# An antibody Fv against a bacterial DUF1801 domain-containing protein

The starting design is an antibody Fv that sits on a mostly helical face of its target, a bacterial DUF1801 domain-containing protein. All structures and binding outcomes here are computed from modelled complexes rather than measured.

Target sequence: MSDIKEKFSSVDDYIRSFPEDVQEILEQLRQIIKATVPEAEEVISYNMPTYKLNGQLVYFAGWKKHIALYAAGSAAKLYADELVPYLQDKGTLQFPLNQPMPFDLIRRIVLYRAQENLDTQSSKTV

Starting design: VH: QVQLQQSGAELVRPGTSVKISCKASGYNFRYLILGWVKQRPGHGLEWIGDIAPGIDETNYNEKFKGKATLTADTSSSTAYMQLSSLTSEDSAVYFCATFSYRRSYWGQGTTLTVSS VL: DIQMTQSSSSFSVSLGDRTTITCKASEDIDGNLAWFQQKPGNAPRLLISGASTLQTGVPSRFSGSGSGKDYTLSITSLQTEDVATYYCQQKYGGTFTFGGGTKLEIK

Modelled complex:
């Protein structure tokens, strides 16, 4: 059976599908994103927790040994030195579960992405 | 679009402190990263530091640690920079600005004159 | 901290000429470079982000290029309104340092 056959209807259901210690980490990540961008819409997209603010903001996924964050683009370039330990091919960020999560860095990335999305909104809402 | 409105020019004595304000409008203040820049006549632009009010984080150029203190008040959408122990070297125009990857909005500048 | 060097502090140029302004970073900044224009009495204006992305409303005679540590702003067919000081800025590694500036003057 493939590891990702289940389709999730909510982020709650997604997080509940993991071992309890991983659930705590995923919930902390979820709460960091929600606190940083309270206006973001939380949905499931590509069968992953997905956040939208005038377009796609960030996605995250749990894996066996790490958490993946998909927030590539200009934010990844802005903090490249600090991201080097986590950066994978094609701009995916991977955070090992056996190390402390860099929530301060993640907050800065999410905030920068929110600013970028709002910067590109100008012609549609005015 | 973001508009940044800075407080007016200051004339102060050496050894005192000053607080310069930068009021933001046109965006949700929680999502701004507000930087501060010093410009002396005949000198270029110097980055002092920045503040991200939505996550309560500040970042300073090492040269300005101990000189500048950055704060923000989200209820008034205003960022502040306090400069302490003023000397003639602090006489400059000070800008607040946002620095996203694709956009940059600047205040009009605040002229500080420290008279000896 | 990453230091940004603009080797020329000023150029004297003729109207209509092509000119280039260079900027060198102390470390590879992976194209995380912006160019600003500043005229006397005004705040800086963003011209180019990401080394080569021209901002809306900036004339097409401006262009940017470069990678790694070495970056260039080019102005073709210089106009009178292009007389200004030009600054590069890096946005790499959580800092925002500027070059020393390059002033364009009319011959």
């Amino acid at each position: 059976m493939s590891d990702i056959k289940e389709k999730f209807s909510s982020v709650d259901d997604y997080i509940r599908s993991f071992p309890e210690d991983v659930q705590e980490i995923l919930e902390q990540l979820r709460q960091i994103i929600k606190a940083t961008v309270p206006e973001a819409e939380e949905v499931i997209s590509y069968n992953m927790p997905t956040y939208k603010l005038n377009g796609q903001l960030v996605y995250f996924a749990g894996w066996k040994k790490h958490i993946a964050l998909y927030a590539a683009g200009s934010a990844a370039k802005l903090y490249a030195d600090e991201l080097v330990p986590y950066l994978q091919d094609k701009g995916t960020l991977q955070f090992p579960l056996n190390q402390p999560m860099p929530f301060d860095l993640i907050r800065r990335i999410v905030l920068y992405r929110a600013q970028e999305n709002l910067d590109t909104q100008s012609s549609k809402t005015v | 679009q973001v508009q940044l409105q800075q407080s007016g020019a200051e004339l102060v004595r050496p050894g005192t402190s000053v607080k310069i304000s930068c009021k933001a409008s046109g965006y949700n203040f929680r999502y701004l990263i507000l930087g501060w820049v010093k410009q002396r006549p005949g000198h270029g632009l110097e980055w002092i530091g920045d503040i991200a009010p939505g996550i309560d984080e500040t970042n300073y150029n090492e040269k300005f640690k101990g000189k500048a203190t950055l704060t923000a008040d989200t209820s008034s959408s205003t960022a502040y920079m306090q400069l302490s122990s003023l000397t003639s070297e602090d006489s400059a125009v000070y800008f607040c600005a946002t620095f996203s990857y694709r956009r940059s909005y600047w205040g009009q500048g605040t002229t500080l004159t420290v008279s000896s | 901290d990453i230091q940004m060097t603009q080797s020329s502090s000023s150029f004297s140029v003729s109207l209509g000429d092509r000119t280039t302004i260079t900027c060198k970073a102390s470390e590879d900044i992976d194209g995380n470079l912006a160019w600003f224009q500043q005229k006397p009495g005004n705040a800086p204006r963003l011209l180019i982000s990401g080394a080569s992305t021209l901002q809306t409303g900036v004339p097409s005679r401006f262009s940017g290029s470069g990678s790694g540590k070495d970056y260039t702003l080019s102005i073709t067919s210089l106009q009178t309104e292009d007389v200004a000081t030009y600054y590069c800025q890096q946005k790499y590694g959580g800092t925002f340092t500027f070059g020393g500036g390059t002033k364009l003057e009319i011959k």

Binder residues are marked HC (heavy chain) or LC (light chain), and unmarked residues belong to the target. Numbering is sequential along each chain.

The first HC loop spans the target from Ala35 and Glu39 across to Leu118 and Asp119. The second lies over Arg107 and Arg108, and the third reaches Tyr112, Gln115 and Asp119. The LC covers the stretch from Lys77 to Asp81. Each mutant is made from the running best, initially this design.

## The first two HC loops and the LC edge

The first mutant carries HC Y27V. HC Tyr27 rests against Leu118 and hydrogen-bonds to Asp119. For this mutant, we would expect weaker binding than the running best's, and it is set aside. The complex cannot be modelled reliably, but valine plausibly lacks the reach and the hydroxyl that these contacts need.

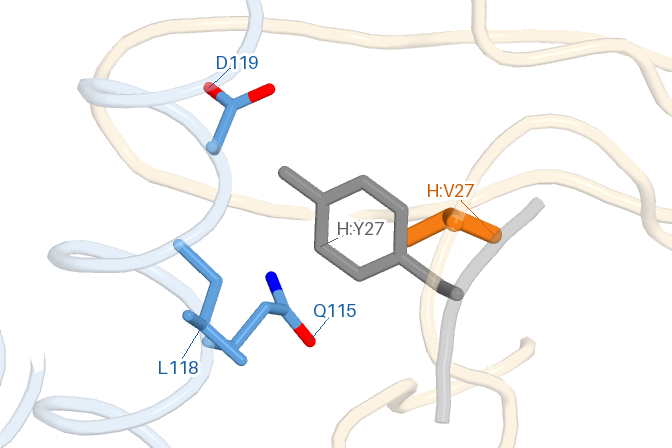
HC Y27V is shown with the old side chain gray, the new one orange, and target Gln115, Leu118 and Asp119 blue. Only one of the repeated predictions is pictured each time, with dashes for its possible hydrogen bonds; the description keeps to bonds found in a majority of the models.

The next mutant combines HC L32Y and HC I55H. HC Leu32 only grazes Leu111 and Gln115, whereas HC Ile55 nestles among Thr36, Arg107, Arg108 and Leu111. Grafting the pair onto the running best greatly loosens its predicted grip, so neither is kept. No dependable structure emerges. A polar histidine may suit this niche poorly, although either replacement could be responsible.

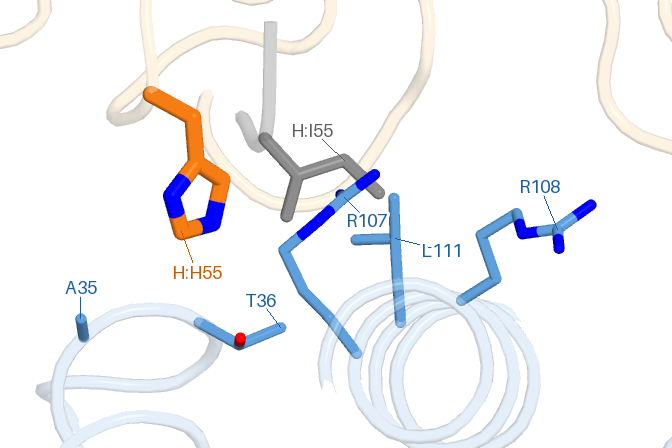
HC I55H is shown among target Thr36, Arg107, Arg108 and Leu111.

HC N28D comes together with LC Y92S. HC Asn28 hydrogen-bonds to Glu39, and LC Tyr92 leans on Ala80. The predicted effect on binding is strongly negative, and the pair is dropped. The new contacts are uncertain. Aspartate could repel Glu39 and serine could leave Ala80 uncovered, but the two effects cannot be separated.

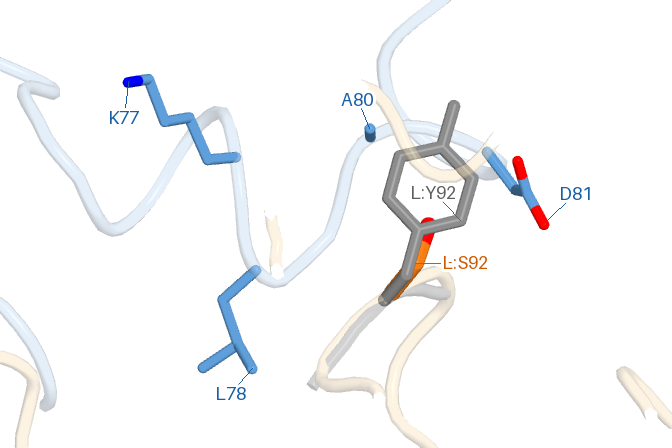
LC Y92S is shown beside target Lys77, Leu78, Ala80 and Asp81.

HC I33W replaces an isoleucine that touches Leu111. When introduced into this binder, it is predicted to impair binding severely, so the starting design remains the running best. The binder has no reliable placement, and a likely explanation is that the bulky indole does not fit against the helix.

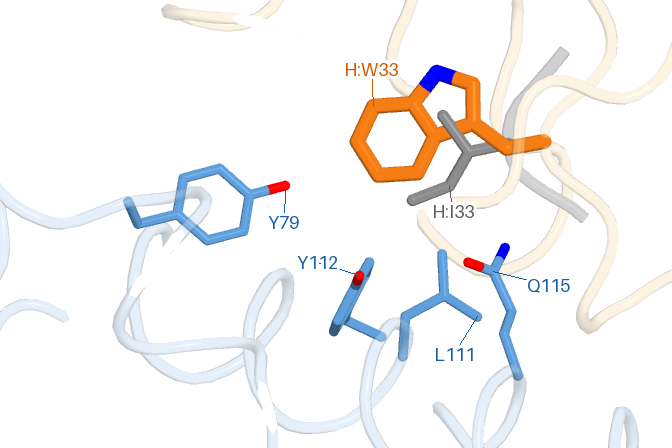
HC I33W is shown with target Tyr79, Leu111, Tyr112 and Gln115.

## Around Arg108 and the third loops

HC E57T is paired with LC G94R. HC Glu57 forms a salt bridge with Arg108 but also lies near the acidic Asp104, while LC Gly94 skims Leu78 and Tyr79. In the model, these replacements render the binder stickier toward the target, and both are carried forward.

HC Thr57 makes no lasting contact, and LC Arg94 forms a salt bridge with Glu82, despite approaching the positive Arg108. LC Glu27 no longer sits near Asp81, and LC Gly93 loses its backbone hydrogen bond with Leu78. The new ion pair and reduced repulsion between acids may both contribute.

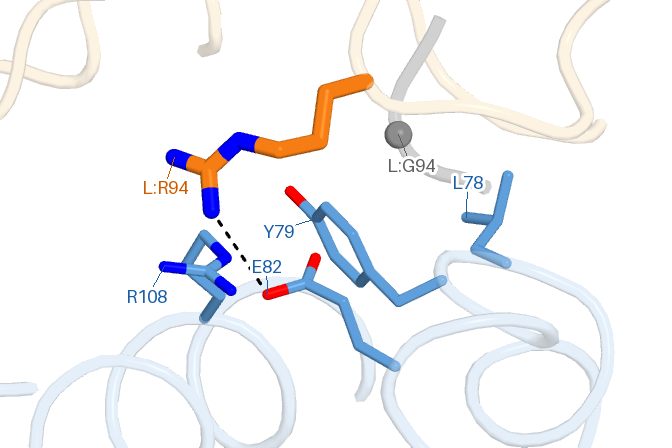
LC G94R is shown with target Leu78, Tyr79, Glu82 and Arg108.

The next mutant carries HC Y101T and LC R94F. HC Tyr101 now lies against Ser74 and Lys77, and LC Arg94 pairs with Glu82. We would expect this mutant to bind more weakly than the running best, which stays in place. HC Thr101 hydrogen-bonds to Asp119, and LC Phe94 meets Arg108 and Tyr112. These gains apparently fail to offset the lost tyrosine contacts, the lost salt bridge and the return of LC Glu27 toward Asp81.

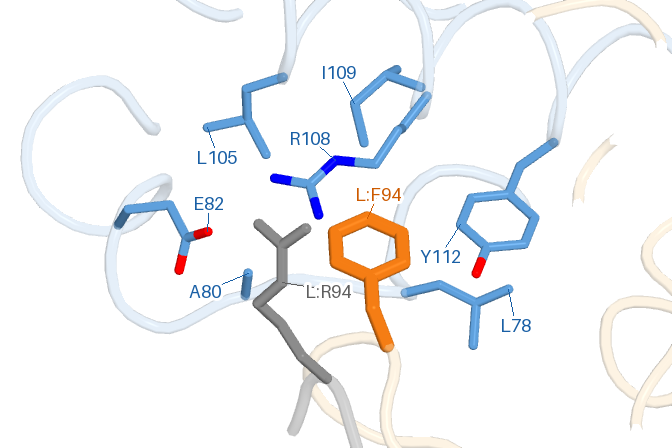
LC R94F is shown with target Leu78, Glu82, Arg108 and Tyr112.

HC T57D alone changes a threonine with no persistent partner. Grafting it onto the running best improves the predicted grip, and it is kept. HC Asp57 forms a salt bridge with Arg108, probably recovering the attraction of the original glutamate without reaching as near to Asp104. LC Arg94 gives up its Glu82 salt bridge and settles against Arg108, while LC Asn32 gains a hydrogen bond to the Lys77 backbone.

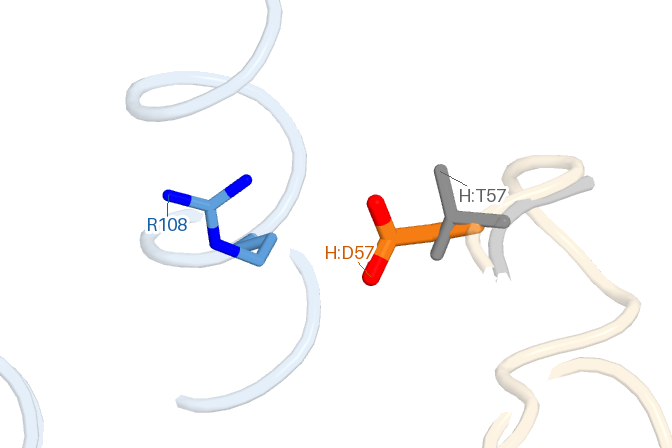
HC T57D is shown beside target Arg108.

HC R102D arrives with LC G93S. HC Arg102 has no consistent contact, and LC Gly93 brushes Leu78, Tyr79 and Asp81. Their computed effect on binding is positive, making this mutant the running best.

Both new residues touch the target only lightly, HC Asp102 at Ser74 and Tyr112 and LC Ser93 at Asp81, so their own contacts do not explain the gain. A shift in seating might. HC Tyr27 closes on Gln115 and Asp119, and HC Arg30 bonds to the Thr36 backbone, although other contacts lapse, including that of HC Ile33 with Leu111.

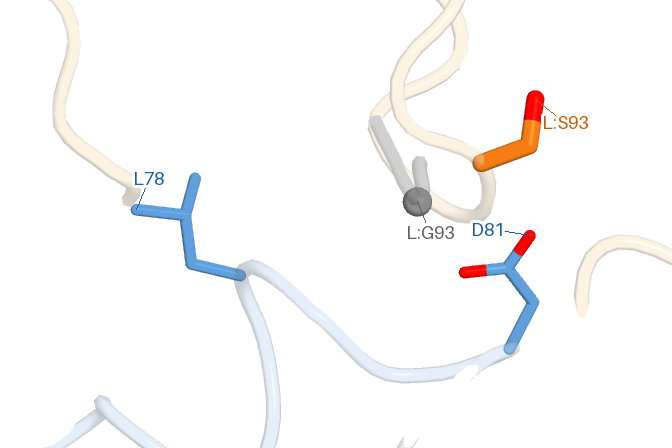
LC G93S is shown near target Leu78 and Asp81.

## Along the helix from Arg107 to Asp119

HC Y27N is combined with HC I55M. HC Tyr27 lies along Gln115, Leu118 and Asp119 and hydrogen-bonds to the backbone there, while HC Ile55 still fills its niche between Thr36 and the helix. Introduced together, the replacements are predicted to impair binding and are discarded.

HC Asn27 falls out of contact. HC Met55 keeps the helix contacts and adds a backbone hydrogen bond to Arg107, but leaves Thr36. Loss of the tyrosine is a plausible cause, consistent with HC Y27V, though methionine may share the cost.

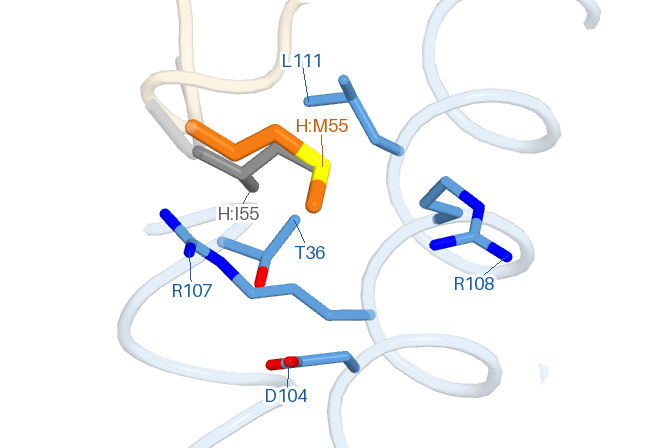
HC I55M is shown among target Thr36, Asp104, Arg107, Arg108 and Leu111.

HC Y105F removes the hydroxyl from a tyrosine in glancing contact with Asp119. The modelled binder is about as sticky as before, and the running best is unchanged. HC Phe105 has no stable contact with the target, suggesting that the hydroxyl contributes little in this background.

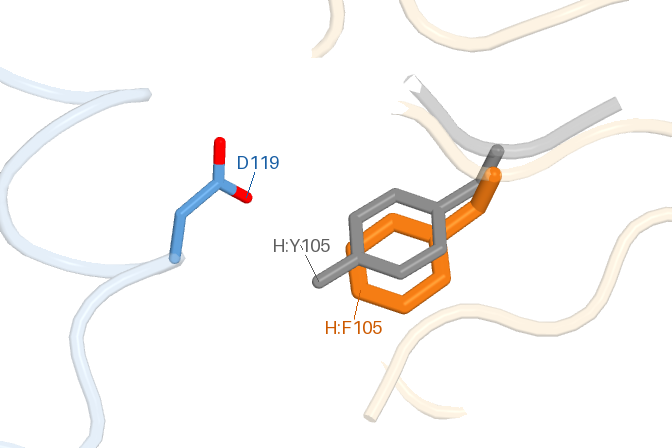
HC Y105F is shown near target Asp119.

LC R94H replaces an arginine that now rests on Tyr79 and Arg108. For this mutant, expected binding is weaker than the running best's, so arginine stays. LC His94 makes a backbone hydrogen bond to Asp81 but gives up both of those contacts. Arginine's long side chain may provide enough contact to outweigh its like charge with Arg108.

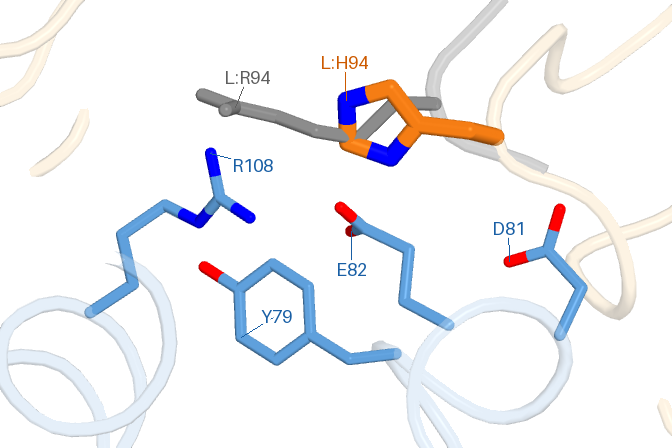
LC R94H is shown with target Tyr79, Asp81, Glu82 and Arg108.

HC Y27F and HC Y31T alter the same loop. HC Tyr27 holds the helix around Gln115 and Asp119. HC Tyr31 fits among Val37, Leu111, Ala114 and Leu118 and hydrogen-bonds to Glu39. Adding both to the running best loosens its predicted grip, and neither is retained.

HC Phe27 loses steady contact, while HC Thr31 touches Ala114, Gln115 and Leu118 but no longer reaches Val37 or Glu39. A new salt bridge between HC Asp50 and Arg108 seems insufficient compensation. Either tyrosine's hydrogen bonding or packing could account for the difference.

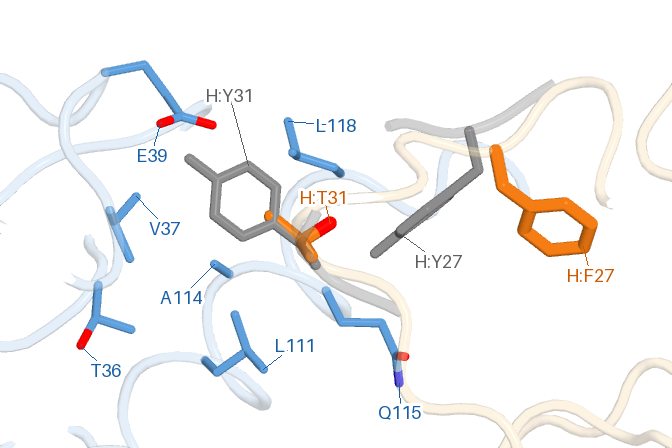
HC Y31T and HC Y27F are shown with target Val37, Glu39, Leu111, Ala114, Gln115 and Leu118.

HC D57E and LC R94K both preserve charge. HC Asp57 pairs with Arg108, and LC Arg94 lies against Tyr79 and Arg108. The predicted effect on binding is negative, and the running best stands. HC Glu57 keeps the salt bridge but again approaches Asp104, while LC Lys94 merely brushes Glu82. Side-chain length and shape therefore appear to matter at one or both positions.

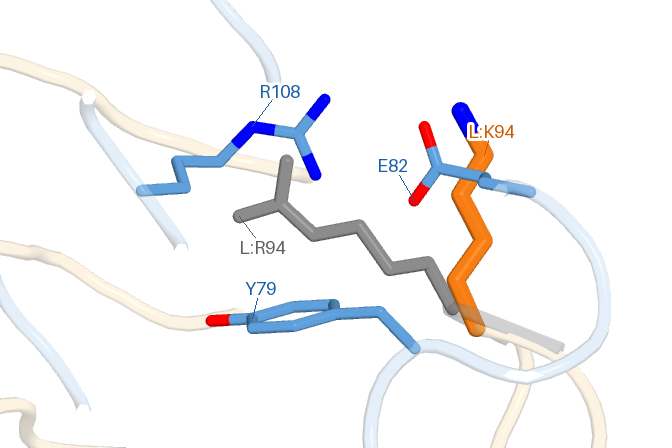
LC R94K is shown with target Tyr79, Glu82 and Arg108.

## The patch from Lys77 to Ala80

HC F99K is paired with LC N32Y. HC Phe99 has only marginal contact with Leu78, Tyr112 and Gln115, as does LC Asn32 with Lys77 and Ala80. When introduced into this binder, the pair improves predicted binding, and both are kept.

HC Lys99 lies against Leu78 and makes a backbone hydrogen bond to Gln115, while LC Tyr32 covers Lys77 and Ala80. HC Ile33 regains Leu111, and HC Ser100 hydrogen-bonds to Tyr112. A flexible lysine and a broad ring probably close loose parts of the interface, though neither can be credited alone.

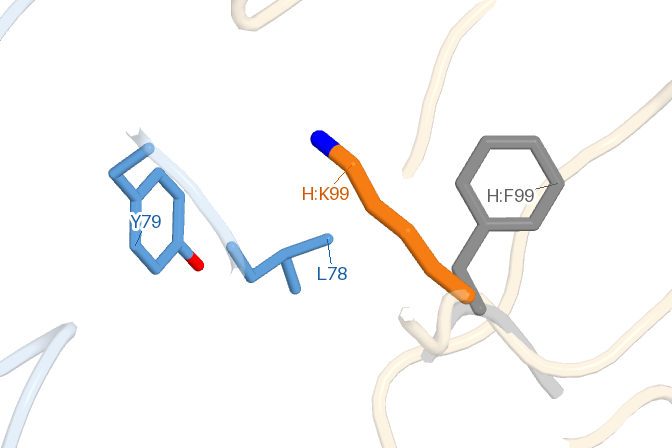
HC F99K is shown beside target Leu78 and Tyr79.

## The whole interface

This last mutant is the best overall, with predicted binding far stronger than the starting design's and a confidently modelled interface. It differs from the start by HC E57D, F99K and R102D, and by LC N32Y, G93S and G94R.

Final design: VH: QVQLQQSGAELVRPGTSVKISCKASGYNFRYLILGWVKQRPGHGLEWIGDIAPGIDDTNYNEKFKGKATLTADTSSSTAYMQLSSLTSEDSAVYFCATKSYDRSYWGQGTTLTVSS VL: DIQMTQSSSSFSVSLGDRTTITCKASEDIDGYLAWFQQKPGNAPRLLISGASTLQTGVPSRFSGSGSGKDYTLSITSLQTEDVATYYCQQKYSRTFTFGGGTKLEIK

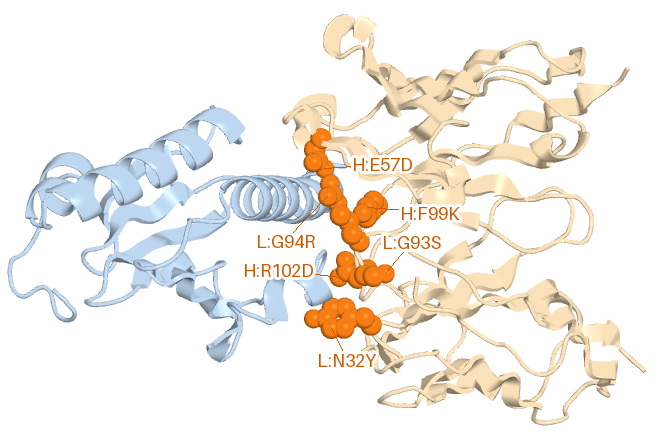
The final complex is shown with the target pale blue, the binder pale orange, and side chains that differ from the start as orange spheres.

Along the main helix, the predictions favor tyrosines at HC 27 and HC 31, which combine broad packing with hydrogen bonds, and compact hydrophobic isoleucines at HC 33 and HC 55 against Leu111. Beside Arg108, they favor a short acid at HC 57 and arginine at LC 94, although HC Asp57 contacts Arg108 without a salt bridge in the final model.

Across Lys77 to Asp81, they favor HC Lys99 together with LC Tyr32, alongside the existing rings of LC Tyr92 and LC Phe96. HC Asp102 and LC Ser93 are favored as a pair despite little direct contact.

Single replacements argue against valine at HC 27, tryptophan at HC 33 and histidine at LC 94. Paired replacements argue more tentatively against shrinking the other interface tyrosines, disturbing HC Ile55, or placing an acid near Glu39 or Asp104.